The target is a TIGR02647 family protein from Gammaproteobacteria.

Target sequence: MPFSPNHLAELNLLLQFPSTSTQEGIKVHSHSAAPETVQAAQTLYSKGLISQSDGGYLTPLGCEAVELTQKLQSMVAGE

Starting nanobody, numbered sequentially along its chain: QVQLQESGGGLVQPGGSLRLSCAASGFTFSGYSMSWVRQAPGEGREWVSGIFSSGGNTDYADSVKGRFTIARDNVKNTLYLLMDSLKSDDTAVYYCAKSSWAHIGGSIEDVDSWGQGTQVTVSS

A model of the two together, with the target as the first chain:
């Protein structure tokens, strides 16, 4: 089964989190962010990948997901 | 002490260009999102552009998209705003801002430090 557009929005949002530890969190503003990004944040939170329904920090599972997503992106986006 | 010092403002004709700089000190610059915020006379502060700590993700207000470019140099601890195709509506004091959070959707919420501002005046 292929990725849906909603899955792509979740993966794109995950890629915006810092891959190295910083004190910077992410906050997705429901009034001004794209609706698909707002929904992606809620879904990532429900899946336990980020710490808050509007962003926050990666959980340990979220960090693993980002690493896998970055690797997949480098393989697919290249040749 | 967090210090943010803007420079590069001035008087320019419509269609002209300016490059703003913000020298940052007193914190680990590379660890934080930065933004440019402007305030026109008699108006509230308006978020203009933001850039994540790594420099990879940028965002712009619709009113400046395609004309302004935000960048950062994490070695020199400097934030930049390249402004092209300037219009009279761009006349404002431009502030460098440090946030505790990276914001998606543009926001001045959680700005924890502001510079003193640099005046940009676009007039024929």
């Amino acid at each position: 089964m292929p990725f849906s557009p909603n899955h792509l929005a979740e993966l794109n949002l995950l890629l915006q989190f810092p891959s190295t530890s910083t004190q910077e969190g992410i906050k997705v503003h429901s009034h001004s962010a794209a609706p698909e990004t707002v929904q992606a944040a809620q879904t990532l939170y429900s899946k336990g990948l980020i710490s808050q329904s509007d962003g926050g920090y990666l959980t340990p599972l979220g960090c693993e997901a980002v690493e896998l997503t970055q690797k997949l992106q480098s393989m697919v986006a290249g040749e | 002490q967090v210090q943010l010092q803007e420079s590069g403002g001035g008087l320019v004709q419509p269609g002209g260009s300016l490059r703003l700089s913000c020298a940052a000190s007193g914190f680990t610059f590379s660890g934080y999102s930065m933004s440019w915020v402007r305030q026109a006379p008699g108006e509230g502060r308006e978020w203009v552009s933001g850039i994540f700590s790594s420099g990879g993700n940028t965002d712009y207000a619709d009113s400046v998209k395609g004309r302004f470019t935000i960048a950062r140099d994490n070695v020199k601890n400097t934030l930049y705003l390249l402004m092209d195709s300037l219009k009279s509506d761009d006349t404002a004091v431009y502030y460098c801002a440090k946030s505790s959070w990276a914001h998606i959707g543009g926001s001045i919420e959680d700005v924890d430090s502001w510079g003193q501002g640099t005046q940009v005046t676009v007039s024929s």

Every structure and binding outcome here is a model's prediction, and none is an experimental measurement.

How would you rate F52L+G105Y: does it help, hurt or make no difference? It is predicted to hurt. In the starting nanobody, Phe52 in CDR2 rests against the target's Gln16, and the backbone of Gly105 in CDR3 hydrogen-bonds to the target's Ser32. The variant cannot be placed reliably on the target, so its contacts are unknown. A tyrosine may be too bulky where glycine sat, but either substitution could be responsible. The starting design remains the parent sequence.

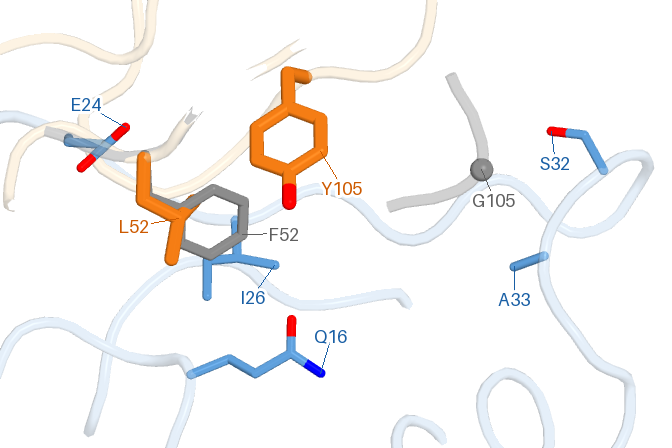
F52L+G105Y is laid onto the earlier pose near target Gln16, Glu24, Ile26, Ser32 and Ala33, with old side chains gray, new ones orange and target residues blue. These views use one predicted model apiece and draw its polar contacts as dashes; a bond that most other predictions lack is treated as absent in the text.

Would you expect F52D+G105S to weaken or strengthen the binder's grip? The modelled grip weakens, and the pair is dropped. Again no dependable pose shows what becomes of the contacts with the target's Gln16 and Ser32. Aspartate puts a negative charge near the target's Glu24, and even a small serine restricts the backbone more than glycine does. Both are plausible costs, which this round cannot separate.

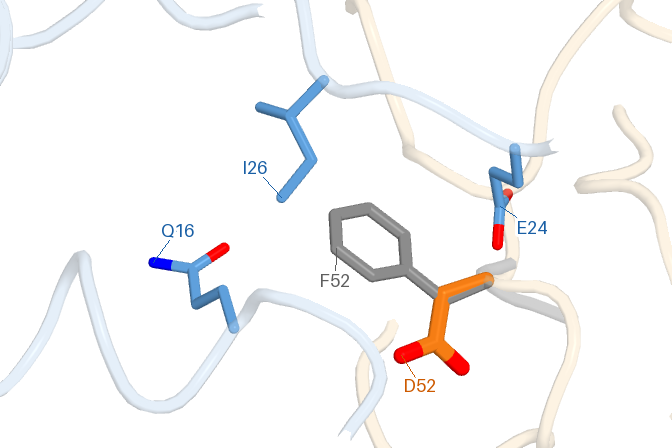
F52D is overlaid on the earlier pose beside target Gln16, Glu24 and Ile26.

Does G105I on its own favour or disfavour binding? It disfavours predicted binding, so the parent sequence stays. This time the loss belongs to binder position 105 alone. The variant's placement is uncertain, but we can infer that a branched side chain either lacks room or resists the backbone shape that lets Gly105 bond to the target's Ser32.

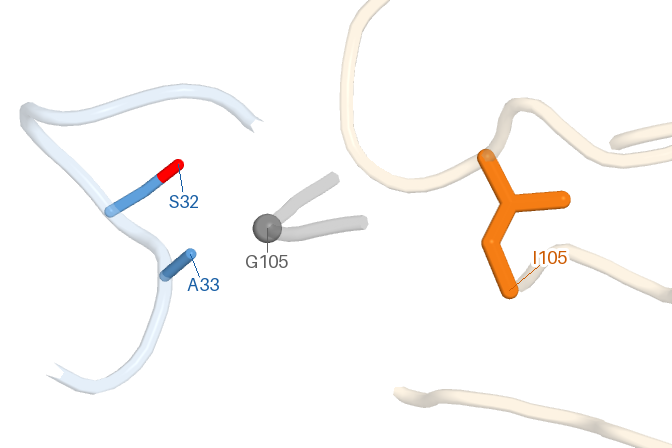
G105I is superimposed on the earlier pose next to target Ser32 and Ala33.

Does the S33D variant show enhanced predicted affinity over the parent sequence? No, it is diminished, and serine is kept. The binder's Ser33, in CDR1, hydrogen-bonds to the target's Glu24 through both backbone and side chain. No trustworthy pose emerges for Asp33, but chemistry suggests a reason: a hydroxyl that can donate to glutamate has become a carboxylate that would repel it.

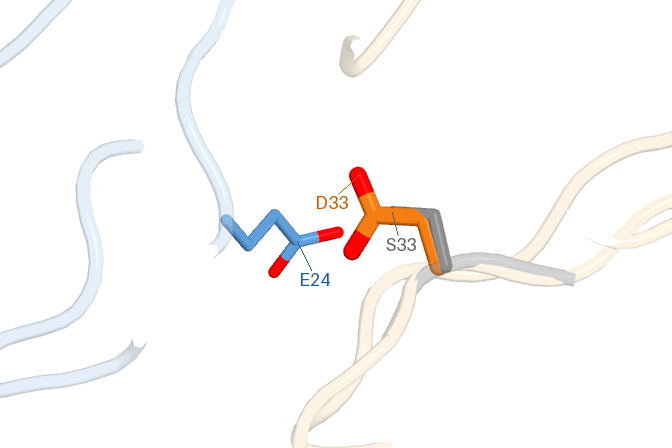
S33D is laid onto the earlier pose beside target Glu24.

Is A102F helpful, harmful or neutral? It is predicted to help, and this variant becomes the parent sequence. Ala102 in CDR3 touched the target's Glu24 and Ile26 and paired, backbone to backbone, with Gly25 and Lys27 in a target strand. Phe102 keeps the pairing but not the packing. Elsewhere, the binder's Phe52 gains contact with target Pro18 and Glu24, and its Ser53 adds a backbone hydrogen bond to that glutamate. The benefit may therefore come indirectly, from how the loops settle.

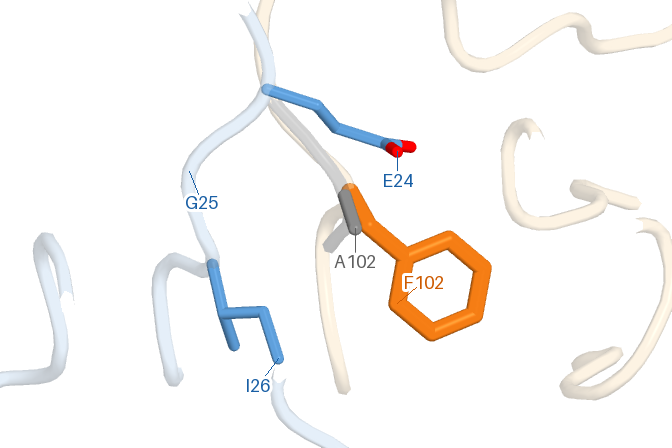
A102F is shown with target Glu24, Gly25 and Ile26.

Can you tell me whether S33R loosens or tightens the grip? The predicted grip becomes far looser, and the substitution is discarded. The binder's Ser33 was hydrogen-bonded to the target's Glu24, and you might expect arginine to offer a salt bridge, yet the variant has no reliable pose. Since both charges have lost here, a small, neutral side chain seems to matter more than an opposite charge.

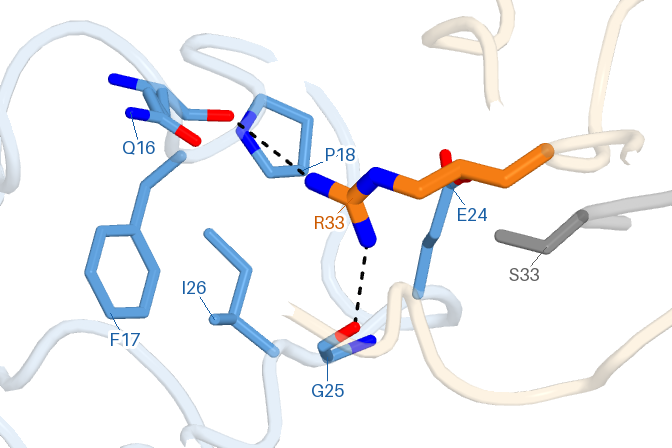
S33R appears among target Gln16, Phe17, Pro18, Glu24, Gly25 and Ile26.

Would you say F102Q+G106Y favours or disfavours binding? The model says it disfavours binding, leaving the parent sequence unchanged. In CDR3, Phe102 was paired with the backbone of target Gly25 and Lys27, while Gly106 only grazed target His29 and Ser32. Glutamine could in principle keep those backbone bonds, and tyrosine might crowd the loop, but the new arrangement is uncertain and neither substitution is tested alone.

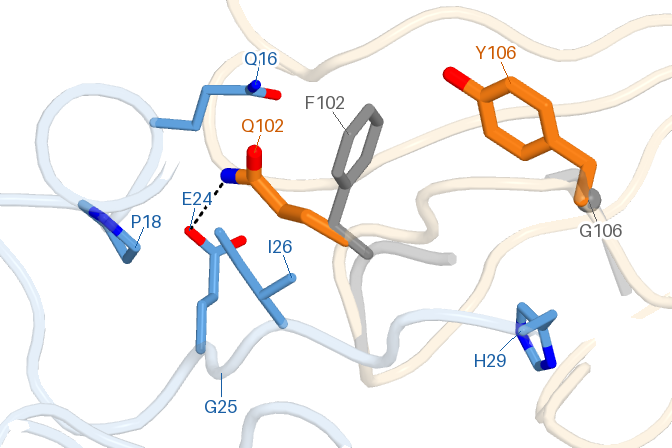
F102Q+G106Y is drawn with target Gln16, Pro18, Glu24, Gly25, Ile26 and His29.

Is the computed affinity of F52G+W101I higher than that of the parent sequence? Yes, much higher, and both substitutions are carried forward. The binder's Phe52 lay against target Pro18, Glu24 and Ile26, whereas Gly52 scarcely reaches Glu24. In CDR3, Ile101 retains the contacts Trp101 made with target Gly25, Ile26 and Lys27, but loses those with Gly56 and Tyr57. Lost contacts do not explain a gain. Perhaps removing a ring lets the binder sit more comfortably, though this round alone cannot say which substitution deserves the credit.

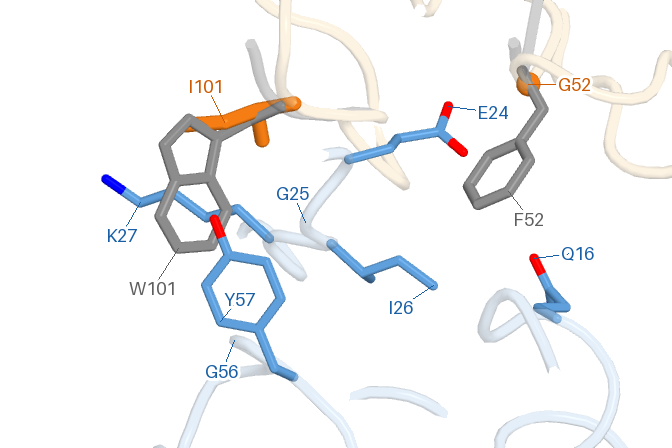
F52G+W101I is shown against target Gln16, Glu24, Gly25, Ile26, Lys27, Gly56 and Tyr57.

What is your rating of S53H+N57Q: helps, hurts or neutral? It is predicted to hurt badly, so neither CDR2 substitution is kept. His53 preserves the hydrogen bonds that serine made to the target's Glu24 and adds packing against that residue and target Pro18. The binder's Asn57 both touched the target's Gln16 and bonded to its backbone, while the longer Gln57 only touches it. The lost bond may matter, as may the bulk of histidine.

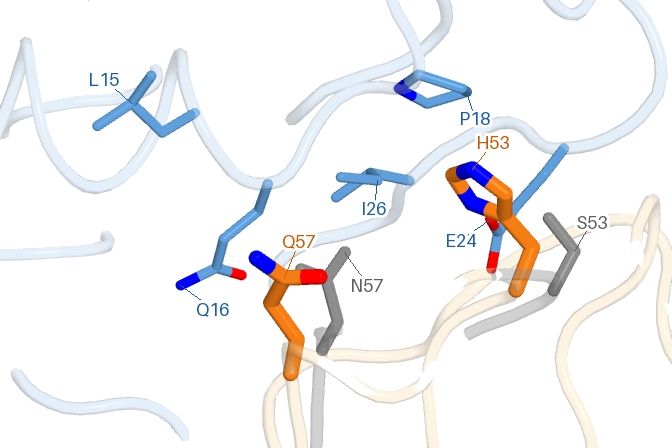
S53H+N57Q appears with target Leu15, Gln16, Pro18, Glu24 and Ile26.

Does G105L weaken or strengthen the hold on the target? It greatly weakens the modelled hold, and glycine stays. The parent sequence bonds to the target's Ser32 through the backbone of Gly105, while the leucine variant finds no convincing placement. Leucine branches farther from the backbone than isoleucine, so the difficulty probably goes beyond one side-chain shape.

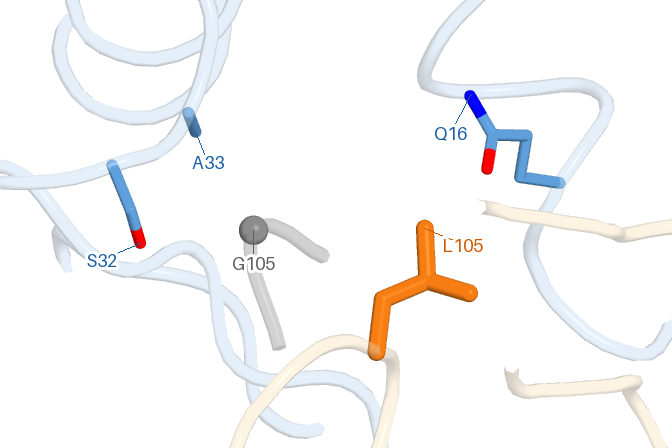
G105L is overlaid on the earlier pose near target Gln16, Ser32 and Ala33.

What about F102I+G106H: does it work for or against binding? It works strongly against predicted binding and is set aside. Without a credible pose, we cannot tell whether binder position 102 still pairs with target Gly25 and Lys27, or where His106 sits relative to target His29 and Ser32. Both paired changes at these positions have removed Gly106, which makes its loss a suspect, but both have also removed Phe102.

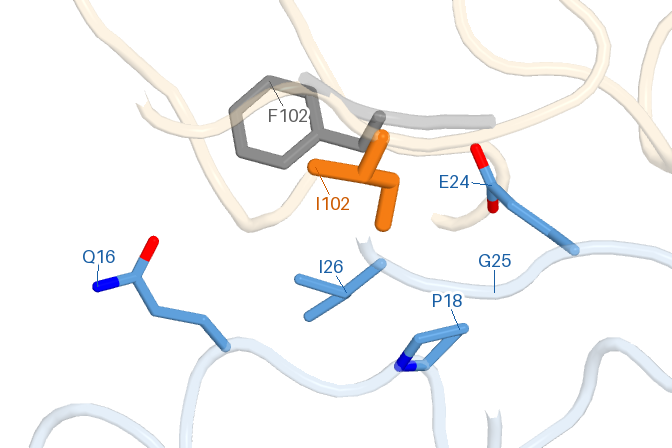
F102I is drawn near target Gln16, Pro18, Glu24, Gly25 and Ile26.

Does I101W enhance expected affinity over the parent sequence? Yes, it does, and the variant becomes the new parent sequence. Ile101 covered the target's Gly25, Ile26 and Lys27, and the broad tryptophan ring extends that cover to Gly56 and Tyr57 again. The binder's Asp110 also regains a salt bridge with target Lys27. Notice that this design differs from the A102F variant only by F52G and ranks above it, which assigns the earlier large gain to Gly52.

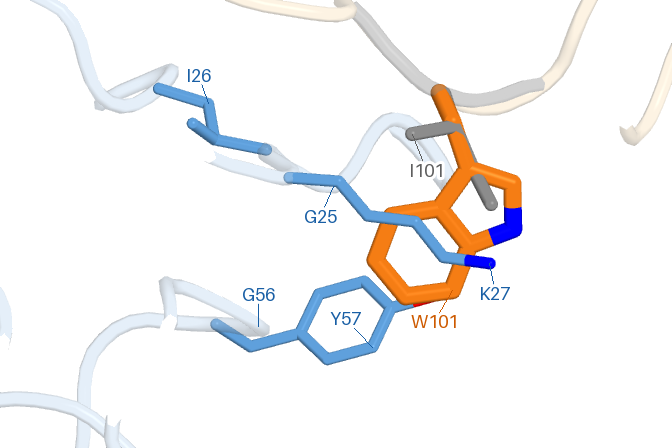
I101W is shown with target Gly25, Ile26, Lys27, Gly56 and Tyr57.

Does S53H+S107Y help, hurt or leave things level? It hurts greatly in the prediction, and the parent sequence stands. His53 again keeps the bonds to target Glu24 while pressing against it and Pro18. In CDR3, Tyr107 leans on the target's His29 as serine did, and the binder's Ser33 gains a hydrogen bond to Glu24. These contacts do not account for the drop. S53H has now appeared in two large losses, though never alone.

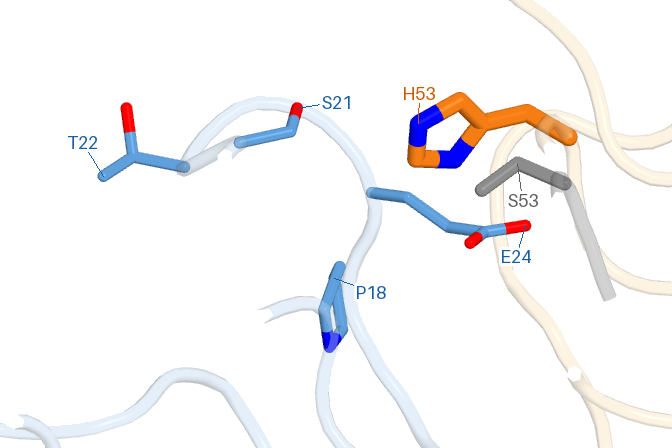
S53H appears beside target Pro18, Ser21, Thr22 and Glu24.

Should we expect a weaker or a stronger grip from Y32V+D110W? The computed grip is weaker, so the pair is not retained. Tyr32 in CDR1 only brushed target Gln23 and Glu24, and Val32 brushes just the latter. In CDR3, Trp110 trades the salt bridge to target Lys27 for a glancing touch on His29, and Ser100 loses its backbone bond to target Gly25. These losses plausibly outweigh the new contacts from binder Ser33 to target Glu24 and from binder Trp101 to target Glu24 and Tyr57, although neither substitution is isolated.

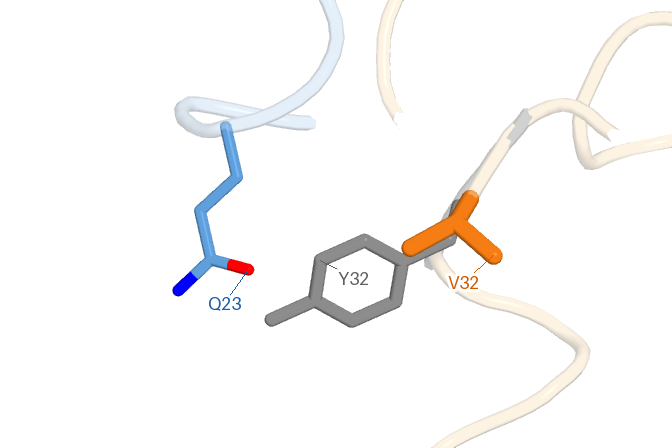
Y32V is drawn next to target Gln23.

Is G105D favourable or unfavourable for binding? It is predicted to be highly unfavourable and is not adopted. Asp105 rests against the target's Ala33 in place of glycine's bond to Ser32. The binder's Phe102 gains contact with target Ile26, but its Ile104 loses backbone pairing with target His29. This suggests that a side chain at 105 disturbs the neighbouring backbone, which would fit every replacement tried there.

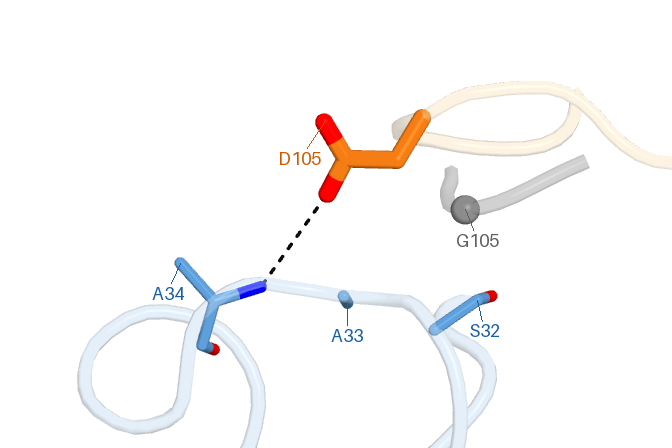
G105D is shown with target Ser32, Ala33 and Ala34.

Does the G106S variant have greater modelled affinity than the parent sequence? No, it has far less, and glycine is retained. The binder's Gly106 made only faint contact with target His29 and Ser32, and Ser106 just skims Ser32. Next door, however, Gly105 loses its hydrogen bond to that target serine, and a bond gained between binder Ser33 and target Glu24 does not rescue the variant. Gly106 probably matters through the loop shape it allows.

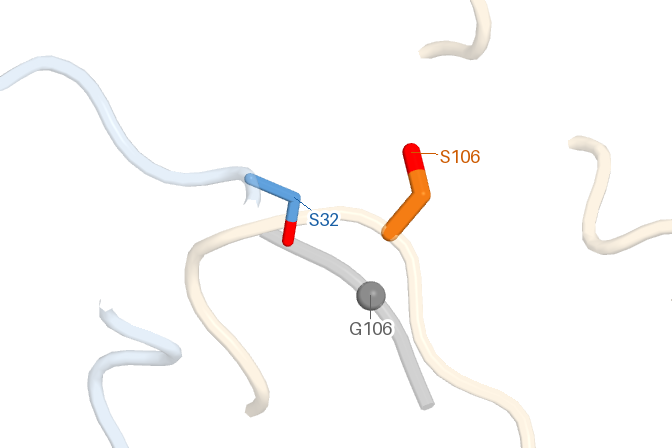
G106S appears beside target Ser32.

The best design in the series carries F52G+A102F, has a confidently modelled interface and is predicted to bind far better than the start.

Its sequence is: QVQLQESGGGLVQPGGSLRLSCAASGFTFSGYSMSWVRQAPGEGREWVSGIGSSGGNTDYADSVKGRFTIARDNVKNTLYLLMDSLKSDDTAVYYCAKSSWFHIGGSIEDVDSWGQGTQVTVSS

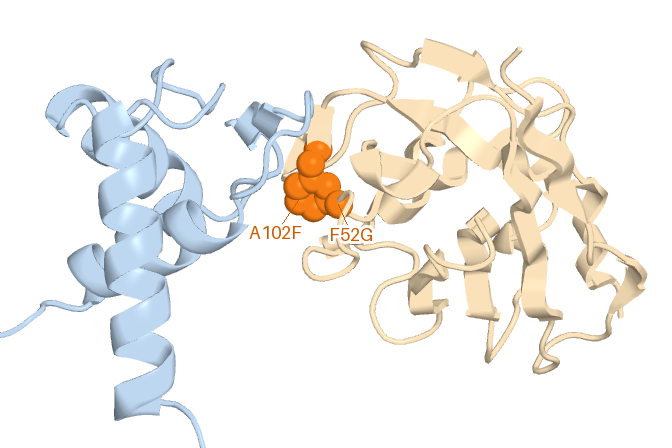
The whole final complex shows the target in pale blue and the binder in pale orange, with side chains that differ from the start as orange spheres.

So what does this target want from a binder? The predictions favour a CDR3 that pairs with the target's strand, using the backbones of Ser100, Phe102 and Ile104 against target Gly25, Lys27 and His29. Tryptophan outperforms isoleucine at binder position 101, where it reaches target Gly56 and Tyr57, and phenylalanine outperforms alanine at 102, perhaps indirectly. The favoured design also keeps the acidic Asp110 opposite target Lys27. Its His103 bonds to target His29 and its Ile104 lies against target Ile26 and Val28, though neither position was varied.

Outside CDR3, the predictions favour small binder residues around the target's Glu24: glycine over phenylalanine at 52, serine at 33 and, less certainly, serine at 53, with Asn57 bonding to the backbone of target Gln16. They argue against either charge at binder position 33, and strongly against replacing Gly105 or Gly106, where the loop appears to fit best with no side chain at all.